Engineer: The target is a bacterial protein, the cytotoxic translational repressor of a toxin-antitoxin stability system: MKPISYTRAAIKALQRMPANTSARIVGKIEAYAADPASQANNVKALKGRDGIRLRVGDWRVIMEDGVVLAVLEIGPRGGVYE

The starting binder is an antibody Fv: VH: QVQLQESGPGLVKPSETLSLTCTVSGFSINDLFWHWVRQAPGKGLEWLGVINTNGLSLYNTPFTSRLTISVDTSKNQFSLKLSSVTAADTAVYYCARDDLDDDYHWGQGTLVTVSS VL: EIVLTQSPDFQSVTPKEKVTITCRASQSVDNELHWYQQKPDQSPKLLIKHASTLLSGIPSRFSGSGSGTDFTLTINSLEAEDAATYYCQQDYSFPLTFGQGTKLEIK

A model of the two together, with the target as the first chain:
Amino acid sequence: MKPISYTRAAIKALQRMPANTSARIVGKIEAYAADPASQANNVKALKGRDGIRLRVGDWRVIMEDGVVLAVLEIGPRGGVYE
Amino acid sequence: QVQLQESGPGLVKPSETLSLTCTVSGFSINDLFWHWVRQAPGKGLEWLGVINTNGLSLYNTPFTSRLTISVDTSKNQFSLKLSSVTAADTAVYYCARDDLDDDYHWGQGTLVTVSS
Amino acid sequence: EIVLTQSPDFQSVTPKEKVTITCRASQSVDNELHWYQQKPDQSPKLLIKHASTLLSGIPSRFSGSGSGTDFTLTINSLEAEDAATYYCQQDYSFPLTFGQGTKLEIK
Repeated sequence: MKPISYTRAAIKALQRMPANTSARIVGKIEAYAADPASQANNVKALKGRDGIRLRVGDWRVIMEDGVVLAVLEIGPRGGVYE
Repeated sequence: QVQLQESGPGLVKPSETLSLTCTVSGFSINDLFWHWVRQAPGKGLEWLGVINTNGLSLYNTPFTSRLTISVDTSKNQFSLKLSSVTAADTAVYYCARDDLDDDYHWGQGTLVTVSS
Repeated sequence: EIVLTQSPDFQSVTPKEKVTITCRASQSVDNELHWYQQKPDQSPKLLIKHASTLLSGIPSRFSGSGSGTDFTLTINSLEAEDAATYYCQQDYSFPLTFGQGTKLEIK
């Protein structure tokens, strides 16, 4: 499984969520890190910048998938980069 | 007044598991982030990992296979287990409270020596 | 991982002089850069958070500046009690990282 990094902003967003919601989001991020194809229907490339967006229910996770999977932002639908 | 106190054996044999506990007083362990940091003698500070009570834990990359951080909210404690230790794991181990506004509060530290 | 590189590693300084310690990050950490003081056999003590915010109880001779990748800790009139090792630390991104340290001695 590829190493995962989290920005402090992403961690603060997870802290503010209900525990079951944050656990689901972390689980999907880890599933992507282990096998990106398993999340193909939930992932889109970002427009105009490097990176991808992972959808988890009503939440969006902005990541850069390099040697390390960098989790940059987590926010509700419509609150983070399209 | 928040106080953090590290405790555990000061001497651990190579290949065994280093086990430490941080006891928190003056504040509830819930809803915050709790870190472990170490410092080998004469060396710099090295972050080991963090946990909160909502099940989020993050470990520094070199330690992901050997390190477990856990929390016991009933005792207001969080713990570190580092398996398969070597002399390179000899260090002062600190626990720290992170209030999410970057006001870190540190324990006194406890020296753990890995030696036969 | 974000590498923090401090300069200098060591400095011997006359009391009442101005001291400048720099920290360079391998990528932007915005303002999530903090400064610690550590005296022998003591835990680290947070001096400055968010690059420039002085913690309560820290003497006003300490100040911090910078953003992005280049940060500076300044001691404007060094006191004997300021002899210590100074570390920068980022928490912009996990894993958290520290600079290698700057040891400050009094002449």

Where do they meet?

Analyst: The site runs from strand residues S5 and Y6, through T7, along a helix bearing R8, I11, K12, L14 and Q15. Loop residues M17 and P18 then lead to helical A19, S22 and V26. Target residues have no prefix, while H: and L: mark the antibody's heavy and light chains, each numbered sequentially. All structures and binding outcomes here are computational estimates, and none has been measured.

Engineer: What does L:D91E do in CDR-L3?

Analyst: The modelled interaction gets weaker. The aspartate rests against R8 and forms a salt bridge with it, whereas the glutamate design has no reliable pose. Since the charge is unchanged, the extra methylene may put the carboxylate in a less useful place.

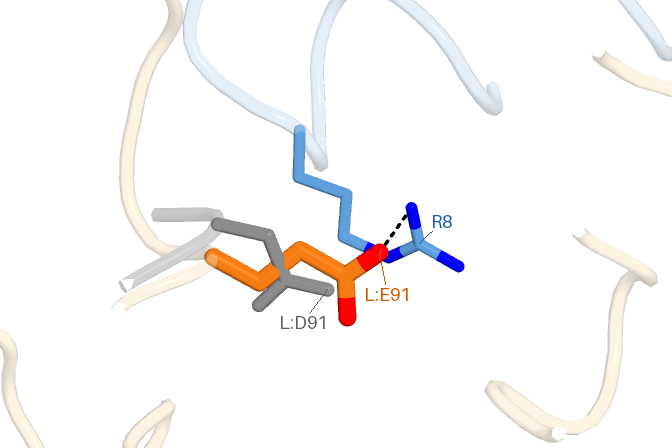
L:D91E beside R8, with the old side chain in gray, the new one in orange and the target in blue. The close-ups each come from a single predicted structure, whose polar contacts are dashed; the text follows the consensus of the predictions, so the two can differ.

Engineer: And its neighbour, L:Y92W?

Analyst: That makes the modelled interaction much weaker. The tyrosine hydrogen-bonds to R8 backbone to backbone, which tryptophan could also do, so that contact does not explain the loss. The larger ring may fit poorly, but the new pose is too uncertain to tell.

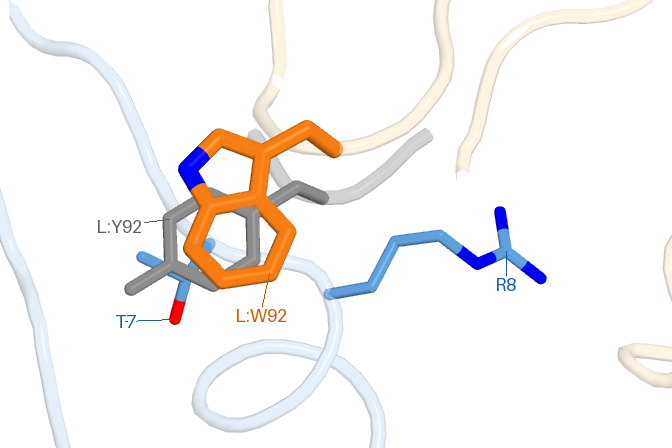
L:Y92W with target residues T7 and R8.

Engineer: How about H:L56P in CDR-H2?

Analyst: The modelled interaction gets much stronger, and this design becomes the running best. Leucine only grazes I11 and V26, while proline settles against both and against Y6. Nearby, H:N54 gains hydrogen bonds to S22 and the L14 backbone, plus packing against Q15. Proline restricts the backbone, so it may both fit this hydrophobic patch and hold the loop in a useful shape.

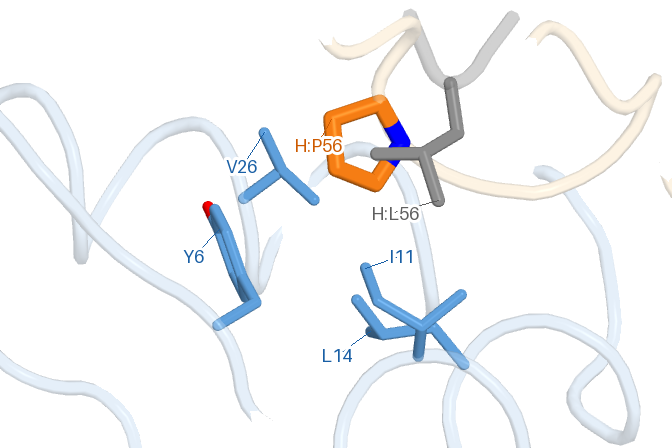
H:L56P among target residues Y6, I11, L14 and V26.

Engineer: With that proline carried forward, what about H:F33N in CDR-H1?

Analyst: The predicted strength stays about level, so the edit is not kept. Phenylalanine lies against I11, K12 and Q15. Asparagine exchanges that packing for a hydrogen bond to Q15, and the H:D99 backbone loses its bond to R8. The new polar contact may roughly offset the losses.

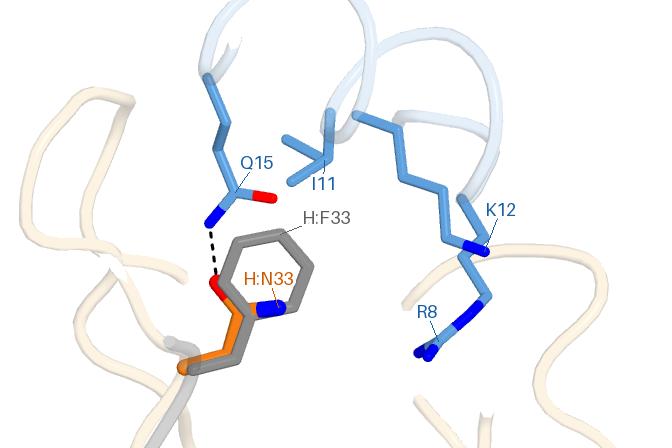
H:F33N with target residues R8, I11, K12 and Q15.

Engineer: What happens with L:F94D in CDR-L3?

Analyst: The modelled interaction weakens sharply. Phenylalanine pairs its backbone with that of Y6 and leans on R8 and I11. The aspartate design cannot be placed with confidence. A short, charged side chain is probably a poor substitute for a ring against I11, even with positive R8 nearby.

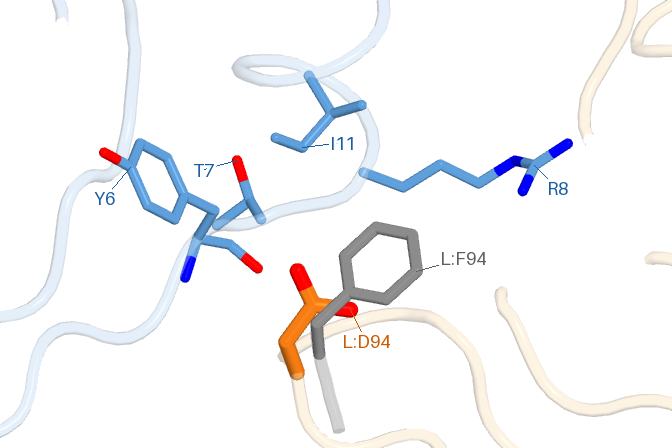
L:F94D laid onto the earlier design's pose, with Y6, T7, R8 and I11.

Engineer: And H:N54G in CDR-H2?

Analyst: It gives a far weaker modelled interaction. The asparagine hydrogen-bonds to the backbone of L14, Q15 and M17, bonds to S22 and sits against Q15. Glycine offers only a bond from its own backbone to S22, and L:F94 loses its packing against R8. The amide seems well suited to the backbone groups exposed where the target's helix ends.

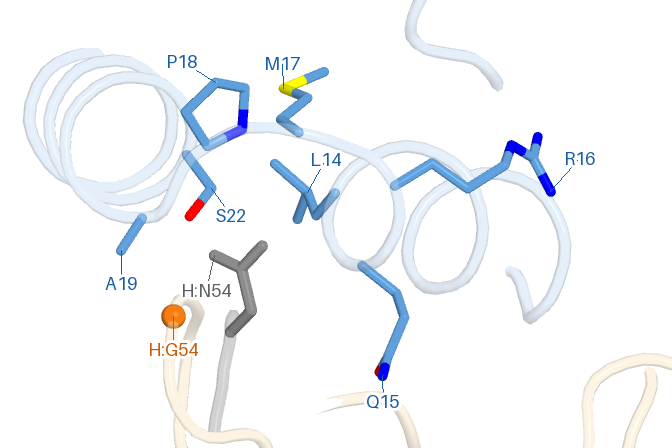
H:N54G beside target residues L14 through A19 and S22.

Engineer: What about H:N54V at the same position?

Analyst: Again the modelled interaction is much weaker than the running best's. No dependable pose emerges, but valine's branched hydrocarbon side chain cannot make the amide's hydrogen bonds. Together with glycine, this suggests that the position needs polar groups as well as volume.

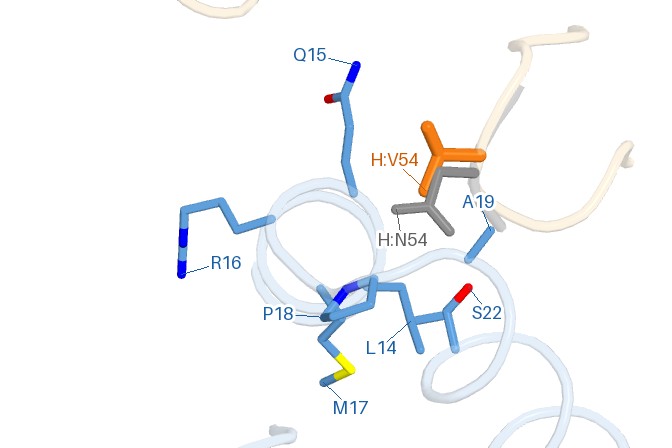
H:N54V beside target residues L14 through A19 and S22.

Engineer: How does H:F33Y fare?

Analyst: The predicted interaction becomes far weaker. Tyrosine still touches I11 and Q15 and adds a hydrogen bond to the I11 backbone. However, the K12 packing goes, as do the bonds from H:N54 to S22 and from the H:D99 backbone to R8. Making room for the hydroxyl may shift the surrounding interface, so an added hydrogen bond need not be a net gain.

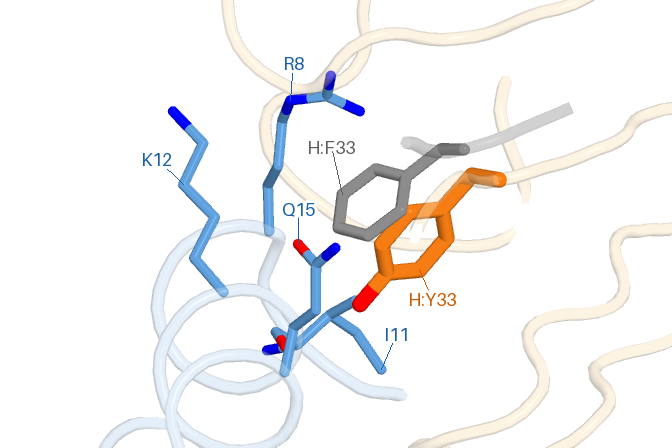
H:F33Y with target residues R8, I11, K12 and Q15.

Engineer: What does H:N52L do in CDR-H2?

Analyst: It leaves the modelled interaction about the same and is not kept. In the running best, the asparagine only brushes I11, whereas leucine packs against it. H:T53 and the H:N54 backbone also gain hydrogen bonds to Q15. These contacts do not explain why no benefit follows.

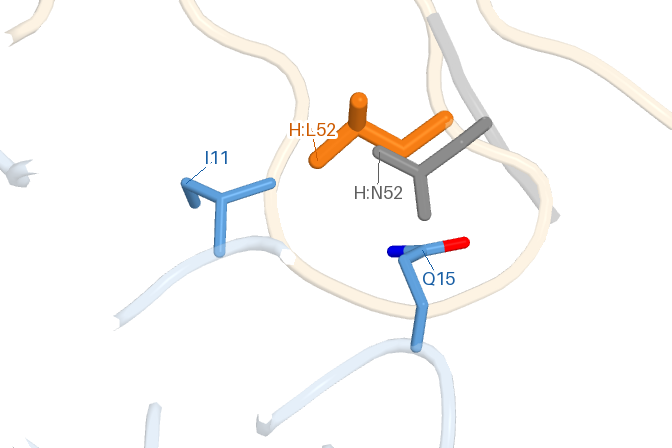
H:N52L with target residues I11 and Q15.

Engineer: And H:G55A in that loop?

Analyst: There is little change in predicted strength, so glycine stays. Glycine skims L14 and S22, and alanine adds equally faint contact with I11 and Q15. H:N54 now bonds to S22 through its backbone instead of its side chain. A methyl group appears to fit without contributing much.

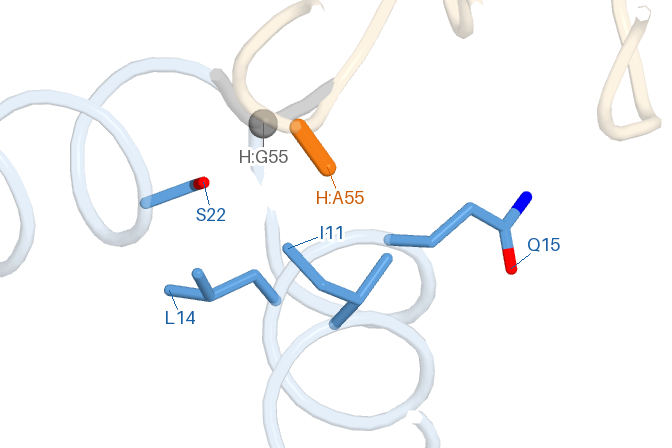
H:G55A among target residues I11, L14, Q15 and S22.

Engineer: What comes of L:F94P?

Analyst: A much weaker modelled interaction, with no trustworthy pose. Proline lacks the aromatic ring that covers R8 and I11. It also has no backbone NH and constrains the loop, which could disrupt the pairing with Y6. Either loss might contribute, and this design cannot separate them.

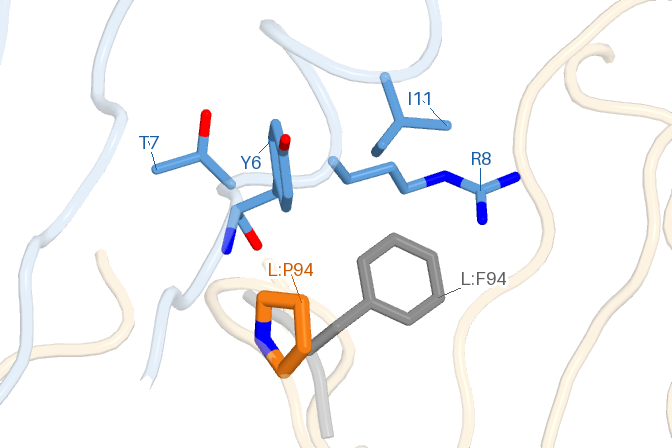
L:F94P laid onto the earlier design's pose, with Y6, T7, R8 and I11.

Engineer: How about H:T53L in CDR-H2?

Analyst: The modelled interaction holds roughly steady, and the running best stands. Threonine hardly reaches Q15, and leucine makes no lasting target contact, so this side chain looks peripheral. H:N54 loses its bond to S22, which suggests that this particular bond is dispensable.

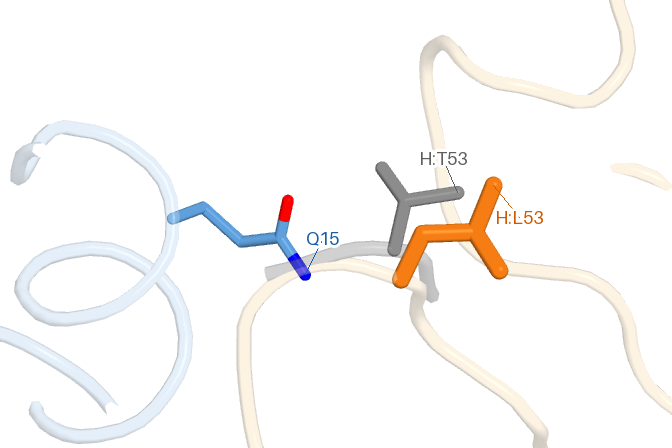
H:T53L beside target residue Q15.

Engineer: What about H:F33E?

Analyst: The modelled interaction gets far weaker. Glutamate replaces the ring's packing with a hydrogen bond to Q15, and H:N52 also bonds to Q15. In CDR-H3, new salt bridges link H:D99 to R8 and H:D101 to K12. Meanwhile H:D98 loses its bridge to R8, and the backbones of H:D99 and H:L100 lose their bonds to R8 and K12, respectively. Neutral asparagine gives up the same packing at little cost, so the likelier problem is that a longer, charged side chain disturbs this acidic network.

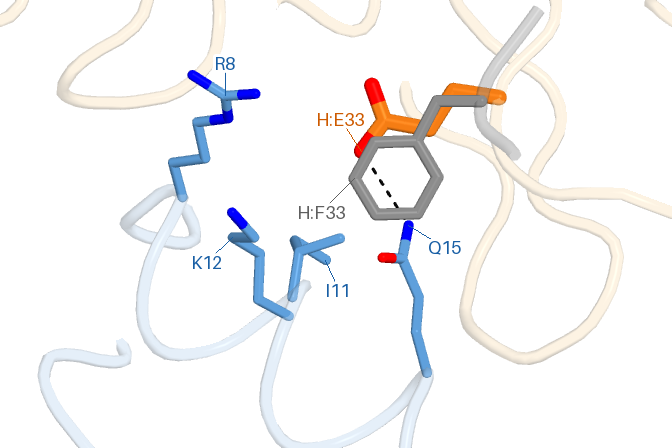
H:F33E with target residues R8, I11, K12 and Q15.

Engineer: And H:G55R?

Analyst: Predicted binding weakens greatly. Glycine sits just within reach of L14 and S22, while the arginine design has no reliable placement. Since alanine is tolerated, arginine's bulk or charge is a more plausible cause than the loss of glycine's flexibility.

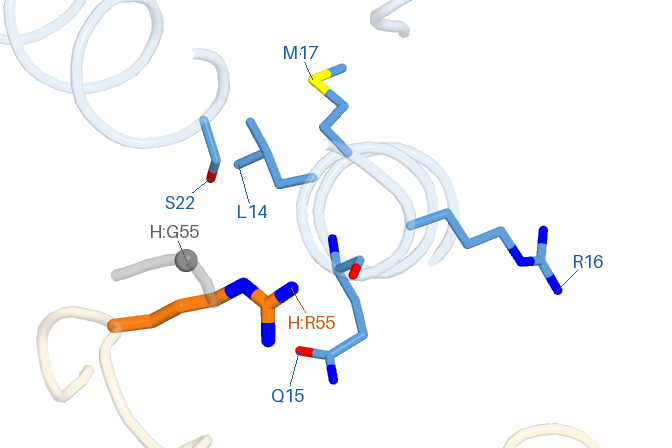
H:G55R laid onto the earlier design's pose, with L14 through M17 and S22.

Engineer: What does L:S93I do in CDR-L3?

Analyst: The modelled interaction gets stronger, making this the running best. Serine and isoleucine both lie against T7, but neighbouring L:F94 now also packs against T7 and gains a hydrogen bond from its backbone to S5. The larger, branched side chain may suit T7's methyl group and help align the loop with the target's strand.

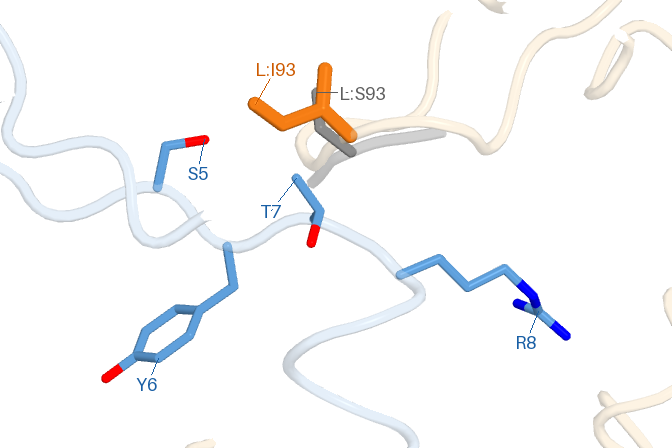
L:S93I with target residues S5, Y6, T7 and R8.

Engineer: On top of H:L56P+L:S93I, how does L:F94Y fare?

Analyst: The modelled interaction is essentially unchanged, so phenylalanine remains. Tyrosine keeps the Y6 backbone pairing and the packing against T7, R8 and I11, but loses the S5 bond. Elsewhere, H:N54 gains a backbone-to-backbone bond with Q15, and H:D102 a salt bridge to K12. Set beside aspartate and proline, this suggests that an aromatic ring on an ordinary backbone is what matters here.

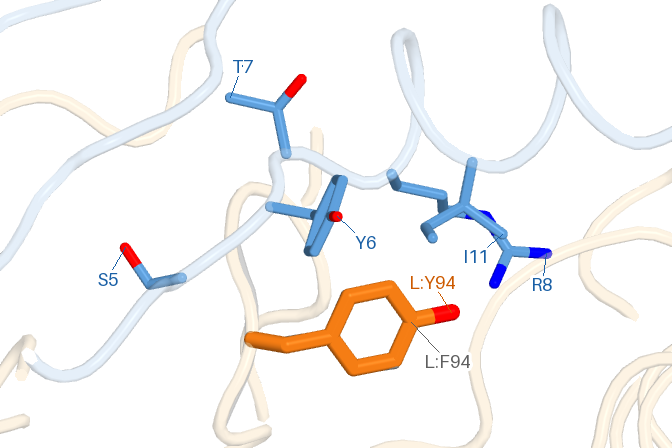
L:F94Y with target residues S5 through R8 and I11.

Engineer: And H:P56L, restoring the starting residue?

Analyst: The modelled interaction becomes weaker, so proline stays. Proline contacts Y6, I11, L14 and V26, whereas leucine retains only I11. H:N52 gains a bond to Q15, but H:N54 loses its Q15 packing and its bonds to the L14 and Q15 backbone. This supports the idea that proline helps position H:N54.

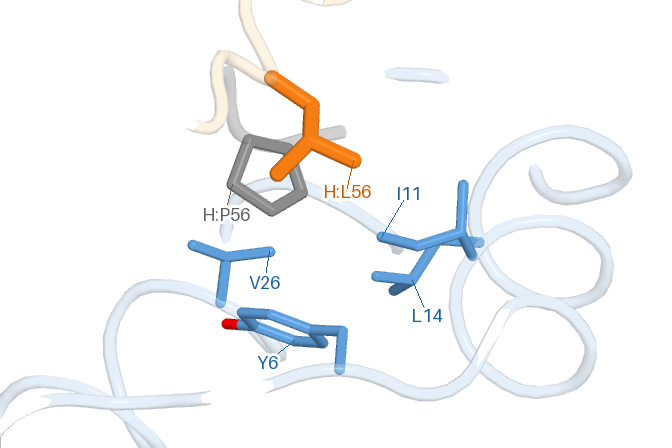
H:P56L among target residues Y6, I11, L14 and V26.

Engineer: Which design comes out best overall?

Analyst: H:L56P+L:S93I, which has a confidently predicted interface and a much stronger modelled interaction than the start. Its sequence is: VH: QVQLQESGPGLVKPSETLSLTCTVSGFSINDLFWHWVRQAPGKGLEWLGVINTNGPSLYNTPFTSRLTISVDTSKNQFSLKLSSVTAADTAVYYCARDDLDDDYHWGQGTLVTVSS VL: EIVLTQSPDFQSVTPKEKVTITCRASQSVDNELHWYQQKPDQSPKLLIKHASTLLSGIPSRFSGSGSGTDFTLTINSLEAEDAATYYCQQDYIFPLTFGQGTKLEIK

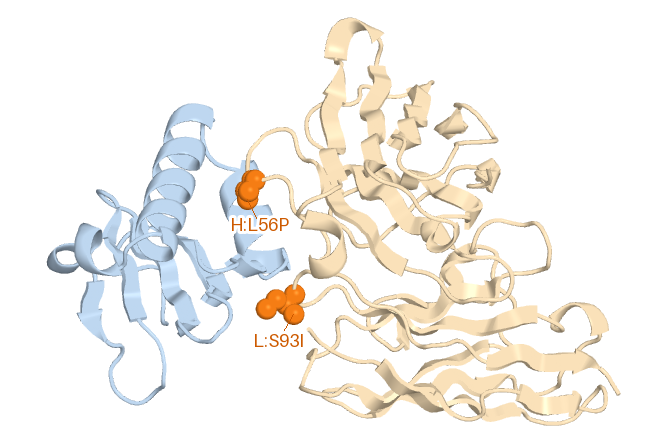
The whole final complex, with the target in pale blue, the binder in pale orange and the H:P56 and L:I93 side chains as orange spheres.

Engineer: So what does this target want from a binder?

Analyst: The predictions favor an acidic, polar setting for R8, with salt bridges from H:D98, H:D102 and L:D91 and hydrogen bonds from H:Y104 and the L:Y92 backbone. H:L100 holds nearby K12. Along the strand, they favor isoleucine at L:93 and phenylalanine or tyrosine at L:94, whose backbone pairs with Y6.

On the hydrophobic patch of Y6, I11, L14 and V26, they favor compact, rigid proline at H:56, with H:L58 alongside. At the helix end, they favor asparagine at H:54 to bond with the target's backbone. H:55 does best small, H:33 accepts phenylalanine or asparagine, and leucine at H:52 or H:53 makes little difference.

They argue against lengthening the acid at L:91, putting tryptophan at L:92, removing the ring at L:94 or the amide at H:54, and placing arginine at H:55 or tyrosine or glutamate at H:33. Both favored edits also add contacts at a nearby residue, so an edit is best judged by what happens to its whole loop.